Nanobody design against a DRBM domain-containing protein from Neoptera

How can a nanobody cover a surface on which oily and charged side chains lie side by side? The site here, mostly helical with an adjoining loop, mixes phenylalanines and leucines with glutamates and a lysine. Burying the oily groups is generally favorable, but a charge cut off from water needs a polar partner in return. Every structure and outcome described here is a prediction, with no affinity measurement behind it.

The target sequence, possibly a single domain of the protein: MLQSAVLKVQTFNYVQFLQEIASEQQFEVTYVDIEEKTITGKCQCLVQLSTLPVAVCHGQGGTSKEAQTEAALHALEYLKIMTRK

The starting nanobody: QVQLQESGGGLVQAGGSLRLSCAASGRTSSVIFMGWFRQAPGKEREFVATVSRGRSAIVYADFVKGRFTLSRDNAKNMVYLQMNSLKPEDTAVYYCGATSSILGFRSPEEYDYWGQGTQVTVSS

Residues are numbered sequentially along each chain, without an antibody numbering scheme, and all substitutions are in the nanobody. At the start, its CDR1 loop rests against target F17, CDR2 meets target F12, Q16, F17 and E20, and CDR3 reaches target F12, F17, L76, E77, L79 and K80. Each variant is made from, and compared with, the current lead, which at first is this starting design.

1. What does S101W do in CDR3, where the serine only grazes target K80? It is predicted to weaken binding greatly, and the substitution is dropped. The variant cannot be placed reliably on the target. Tryptophan may be too bulky for this part of the loop, though there are no dependable contacts to confirm that.

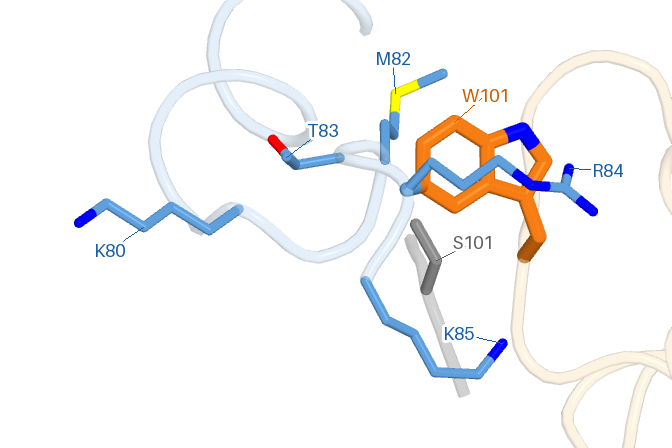
S101W is shown near target K80, T83 and R84, with the old side chain gray, the new one orange and target residues blue. Here and below, any dashes link polar atoms that lie close in one sampled model; the discussion ignores those that don't recur across predictions.

2. How does CDR2 respond to S52K+R53N? S52 lies against target F17 and hydrogen-bonds to target E20, which R53 also binds through its backbone. The variant comes out far behind in the prediction and is set aside. No convincing bound arrangement emerges. Lysine could in principle pair with glutamate, but may be too long for the serine's niche; either substitution could be responsible.

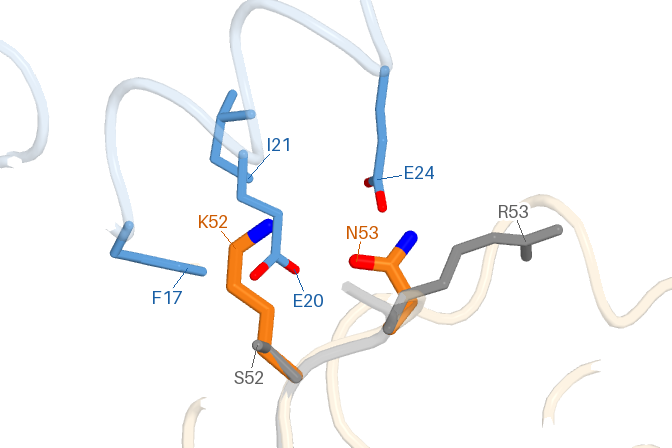
S52K+R53N is laid onto the earlier design's pose, beside target F17, E20, I21 and E24.

3. What follows from I58L+L103G? In CDR2, I58 has no lasting contact with the target, while L103 in CDR3 rests against target L76 and E77. The pair is predicted to be neutral and is not adopted. The pose shifts: L58 brushes target T11, G103 brushes target K80, and nanobody S56 stops packing against target E20. The leucine at 103 may be dispensable, or the new pose may make up for its loss.

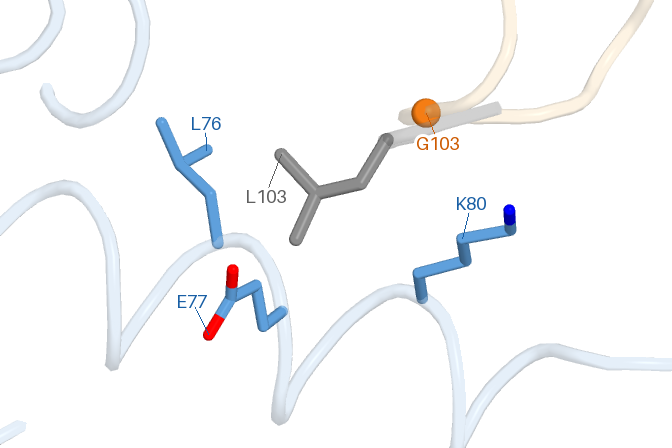
L103G is shown with target L76, E77 and K80.

4. What about L103H+D112W, both in CDR3? L103 covers target L76 and E77, whereas D112 makes no consistent contact. The modelled interface deteriorates sharply, so the current lead stands. No trustworthy pose is found. Since glycine at 103 was tolerated in another pairing, loss of the leucine seems an incomplete explanation; histidine may fit poorly, or tryptophan at 112 may disturb the loop.

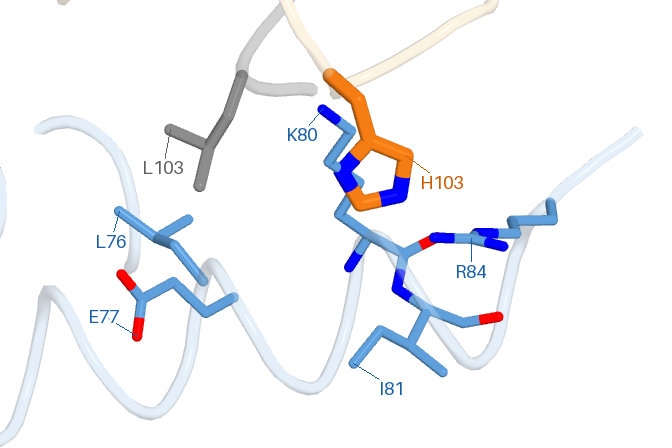
L103H is laid onto the earlier design's pose, near target L76, E77 and K80.

5. How does R55Y+G104D fare? R55 in CDR2 only skims target E20, and G104 in CDR3 only skims target K80. This variant is expected to be a weaker binder and goes no further. Y55 remains marginal, while D104 meets target K80 and forms a salt bridge with it, and nanobody S56 gains contact with target F17. These gains do not explain the result. Losing glycine's backbone freedom is one possible cost, but the tyrosine could equally be at fault.

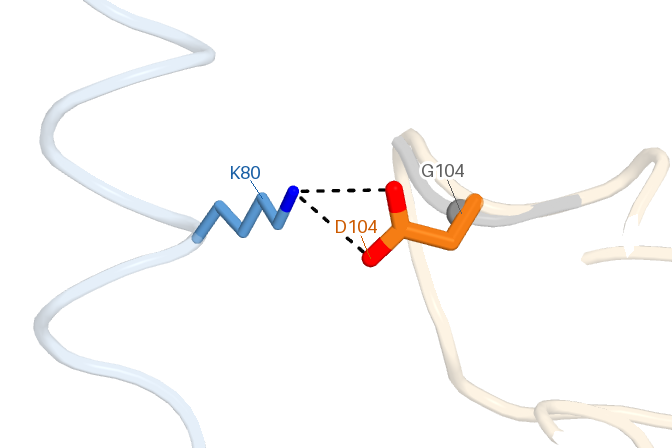
G104D is shown with target K80.

6. What happens with S52N alone, at the CDR2 serine that touches target F17 and hydrogen-bonds to target E20? Binding is predicted to weaken, and serine stays. The model no longer settles on a reliable complex. Asparagine can also donate hydrogen bonds, so the likely difficulty is its greater size and different geometry.

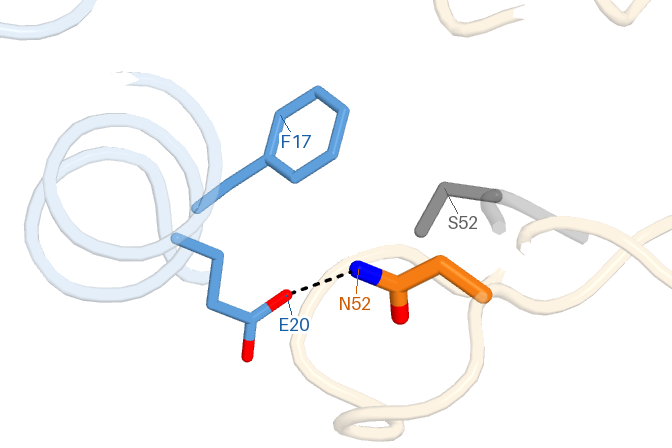
S52N is shown beside target F17 and E20.

7. What is the effect of F105W, at the CDR3 ring that sits against target F12? The variant comes out level in the prediction, and phenylalanine is retained. W105 still covers target F12, while target K80 gains a hydrogen bond from the backbone of nanobody L103 and a salt bridge with nanobody E110. Either aromatic ring appears to serve, and the added polar contacts bring no evident net gain.

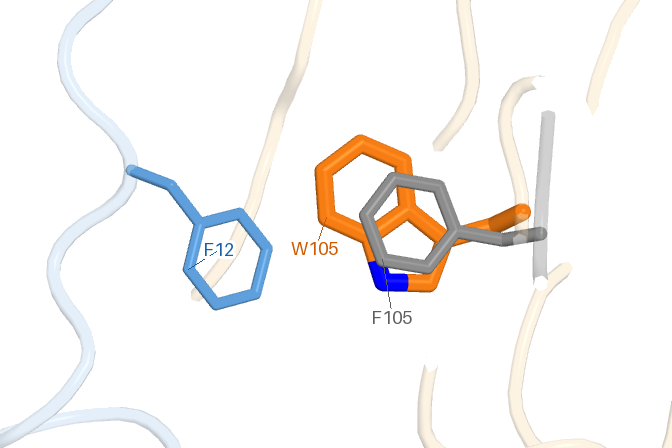
F105W is shown with target F12.

8. Where does I102W lead? This CDR3 isoleucine nestles among target F17, L76, L79 and K80. The substitution is predicted to be deleterious and is discarded. The resulting pose is too uncertain to read contacts from. Tryptophan is hydrophobic, like much of this patch, but its broad, rigid ring probably does not fit the space between the helices.

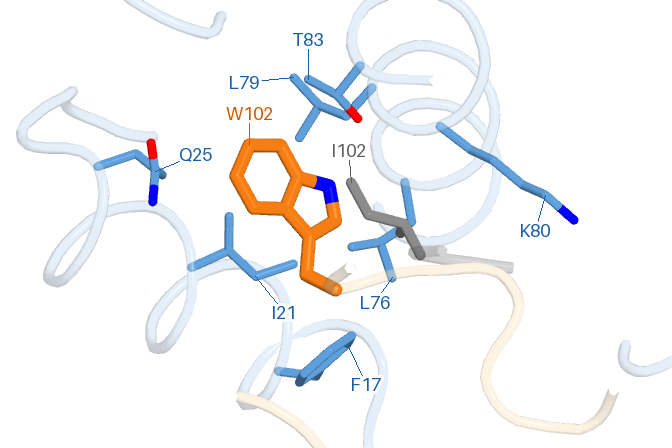
I102W is shown among target F17, I21, L76, L79 and K80.

9. What comes of the charge reversal E110R, at a CDR3 position with no regular target contact in the current lead? The variant is expected to be a much weaker binder, so glutamate remains. It yields no dependable pose. Because E110 reached target K80 in variant 7, arginine here might repel that lysine, although it could also upset the loop's own structure.

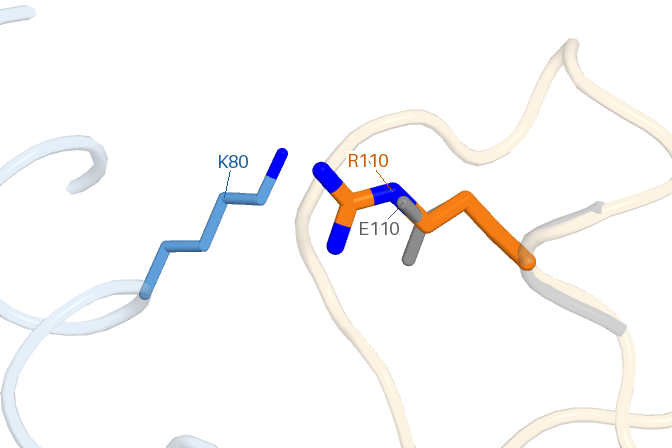
E110R is laid onto the earlier design's pose, with target K80.

10. How does R53L play out, given that this CDR2 arginine hydrogen-bonds to target E20 through its backbone? It comes out far behind in the prediction and is not kept. The nanobody has no well-defined placement. Leucine has the same backbone donor, so the side chain itself seems to matter, perhaps because a positive charge suits the acidic neighborhood of target E20 and E24.

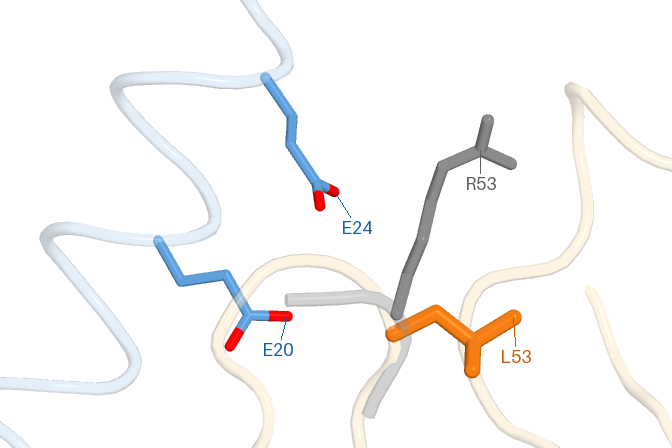
R53L is laid onto the earlier design's pose, next to target E20 and E24.

11. What does R55G+I102L bring? R55 makes only glancing contact with target E20, while I102 sits against target F17, L76, L79 and K80. The modelled interface improves, and this variant becomes the current lead. G55 stays at the fringe of target E20, L102 now meets target I21, L79 and K80, and nanobody E110 forms a salt bridge with K80. Leucine's branching may suit the patch, or glycine may ease the CDR2 turn; their contributions cannot be separated.

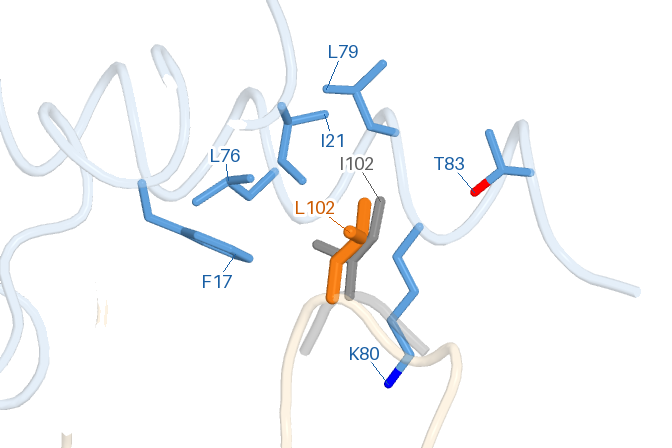
I102L is shown among target F17, I21, L76, L79 and K80.

12. What results from V59A, at a CDR2 valine that leans on target F12? It is predicted to strengthen binding and is carried into the current lead. A59 only grazes target F12, and the backbone of nanobody R53 picks up a hydrogen bond to target E20. Meanwhile, nanobody S56 loses its packing against E20, and the salt bridge from E110 to target K80 disappears. A smaller side chain may let CDR2 settle more comfortably, even with less direct contact.

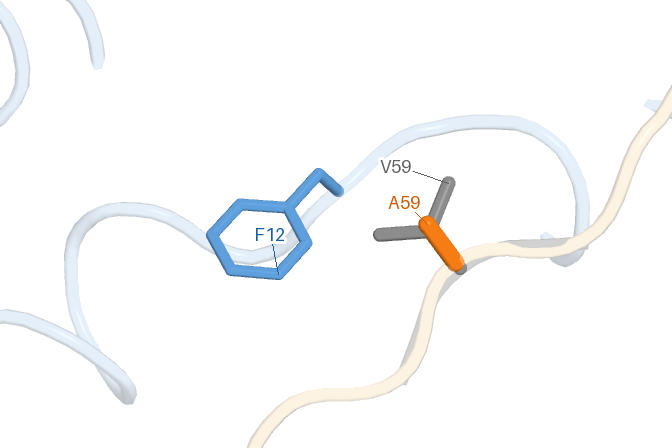
V59A is shown near target F12, with the old binder laid onto the new pose.

13. What does S52G do, removing the side chain that meets target F17 and hydrogen-bonds to target E20? The modelled interface deteriorates severely, and serine is kept. G52 has no persistent target contact, and the backbone hydrogen bonds from nanobody R53 and G54 to E20 vanish too. Together with the asparagine result, this suggests that a compact hydroxyl group organizes the loop around the glutamate.

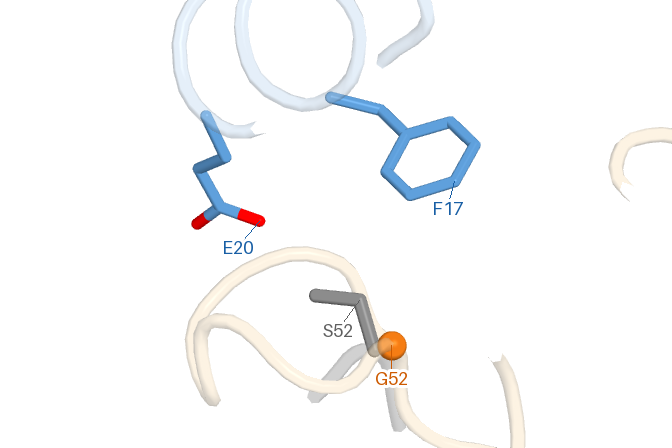
S52G is shown beside target F17 and E20.

14. How does F33I+G55K compare? In the current lead, F33 of CDR1 spans target F12 and F17, and G55 lightly touches target E20. The pair is predicted to be strongly deleterious and is left behind. I33 keeps F17 but loses F12, and K55 remains peripheral to E20. Nanobody S56 trades packing against target Q16 for a hydrogen bond to its backbone, and E110 again pairs with target K80. Reduced aromatic coverage is a plausible cause, but so is the loss of glycine.

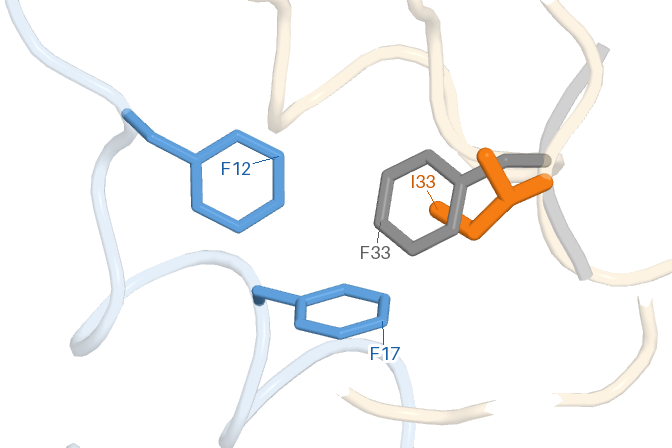
F33I is shown with target F12 and F17.

15. What does S52N do in the current lead, where the serine still contacts target F17 and hydrogen-bonds to target E20? This time it is predicted to weaken binding greatly, and it is again dropped. Once more, no credible pose emerges. The substitutions adopted since variant 6 apparently have not made this position any more accommodating.

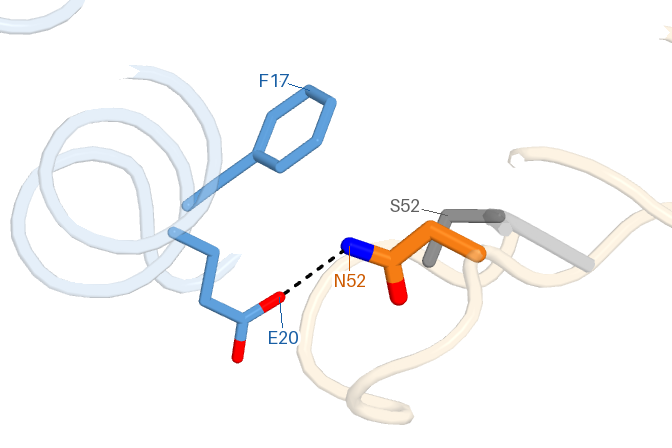
S52N is shown in this later design, with target F17 and E20.

16. What happens with I58V+A59I, at neighboring CDR2 positions that each just brush target F12? The variant comes out far behind in the prediction, leaving the current lead unchanged. V58 loses touch with the target, while I59 presses against F12. Nanobody S56 regains packing against target E20, but R53 loses its backbone hydrogen bond there. This largely reverses the changes seen with V59A, suggesting that bulk at 59 displaces the loop, though V58 may contribute.

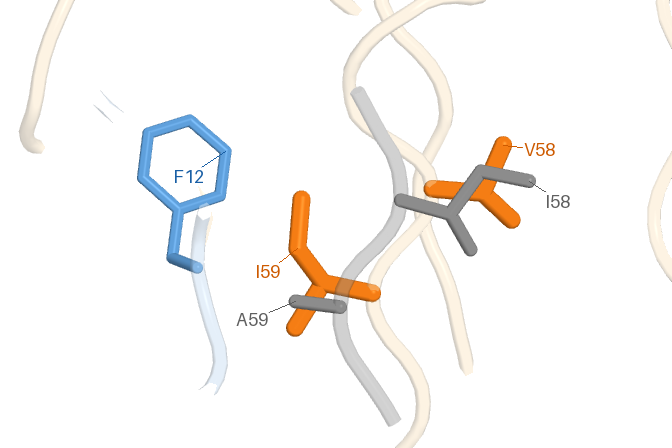
I58V+A59I is shown near target F12.

17. What is the result of F105L, where the CDR3 phenylalanine lies against target F12? The variant is expected to be a weaker binder and is not taken forward. L105 hardly reaches F12, and nanobody R53 loses its backbone hydrogen bond to target E20. Added contacts, from nanobody S56 to target E20 and from L103 and E110 to target K80, do not compensate. Since tryptophan was tolerated earlier, a broad aromatic face seems to be what F12 favors.

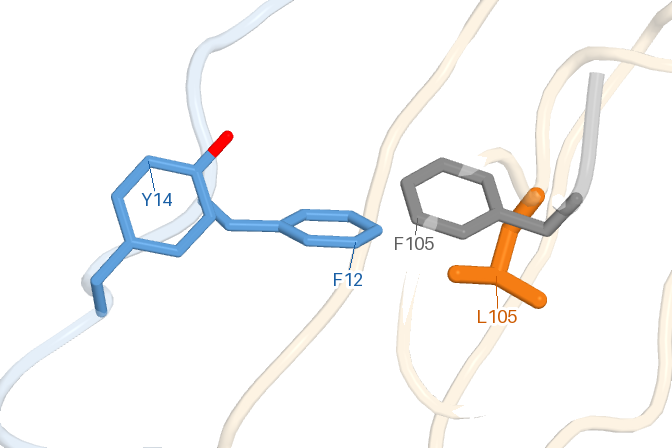
F105L is shown with target F12 and Y14.

18. How does I58F fare, at a CDR2 isoleucine in only faint contact with target F12? It is predicted to be beneficial and joins the current lead. F58 is just as marginal to F12, so the contacts do not explain the gain. The ring may instead support the nanobody's own structure.

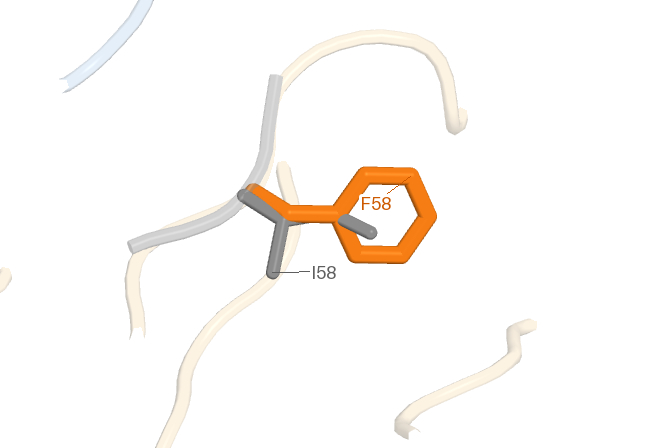
I58F is shown with no target residue close enough to be drawn.

19. What follows from R106M, at a CDR3 arginine that skirts target T11, F12 and Y14? The variant comes out behind in the prediction, and arginine stays. M106 has no sustained contact with the target. Arginine's reach and polar tip may suit this edge of the site, even though its contacts are light.

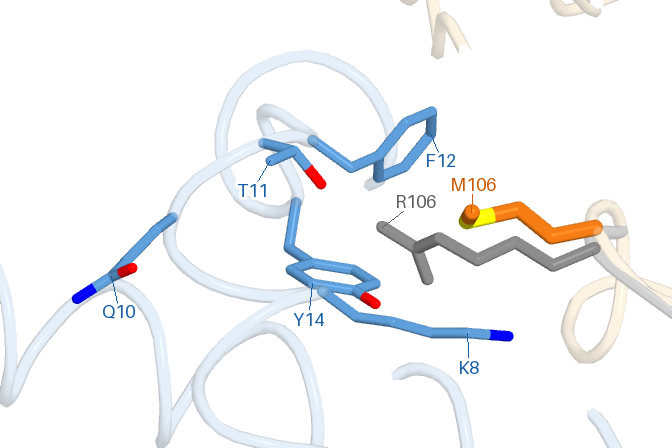
R106M is shown near target T11, F12 and Y14.

The best design overall is variant 18, which carries R55G+I58F+V59A+I102L. It comes out far ahead of the start in the prediction, with a confidently modelled interface.

Its sequence: QVQLQESGGGLVQAGGSLRLSCAASGRTSSVIFMGWFRQAPGKEREFVATVSRGGSAFAYADFVKGRFTLSRDNAKNMVYLQMNSLKPEDTAVYYCGATSSLLGFRSPEEYDYWGQGTQVTVSS

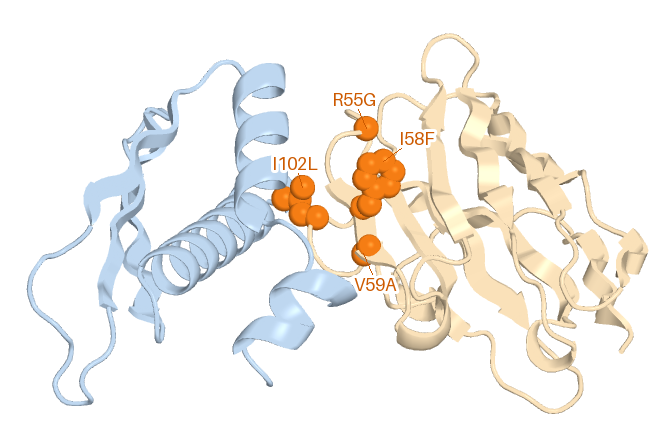
The whole final complex is shown with the target pale blue, the binder pale orange and the side chains that differ from the start as orange spheres.

What, then, does this target want from a binder? The predictions favor a compact set of hydrogen-bond donors around target E20, supplied in the final model by the nanobody's S52 hydroxyl, the G54 backbone and S56. Serine is preferred at 52 over both glycine and asparagine. Arginine is favored at 53, where it ends up in a salt bridge with target E24.

They also favor well-fitted hydrophobic cover. Nanobody I32, F33 and A57 meet target F17, while F33, A57 and F105 meet target F12, with an aromatic ring preferred at 105. A medium-sized aliphatic side chain suits 102, where leucine lies against target F17, L79 and K80. Nanobody L103 covers target L73, L76 and E77, although it may be less critical. At the margins, the predictions favor alanine at 59, phenylalanine at 58 and arginine at 106; glycine at 55 is supported only in combination with other changes.

The predictions argue against tryptophan at 101 or 102, leucine at 53 or 105, and arginine at 110. Extra contacts are no guide by themselves: salt bridges to target K80 appear in variants that come out ahead, level and behind.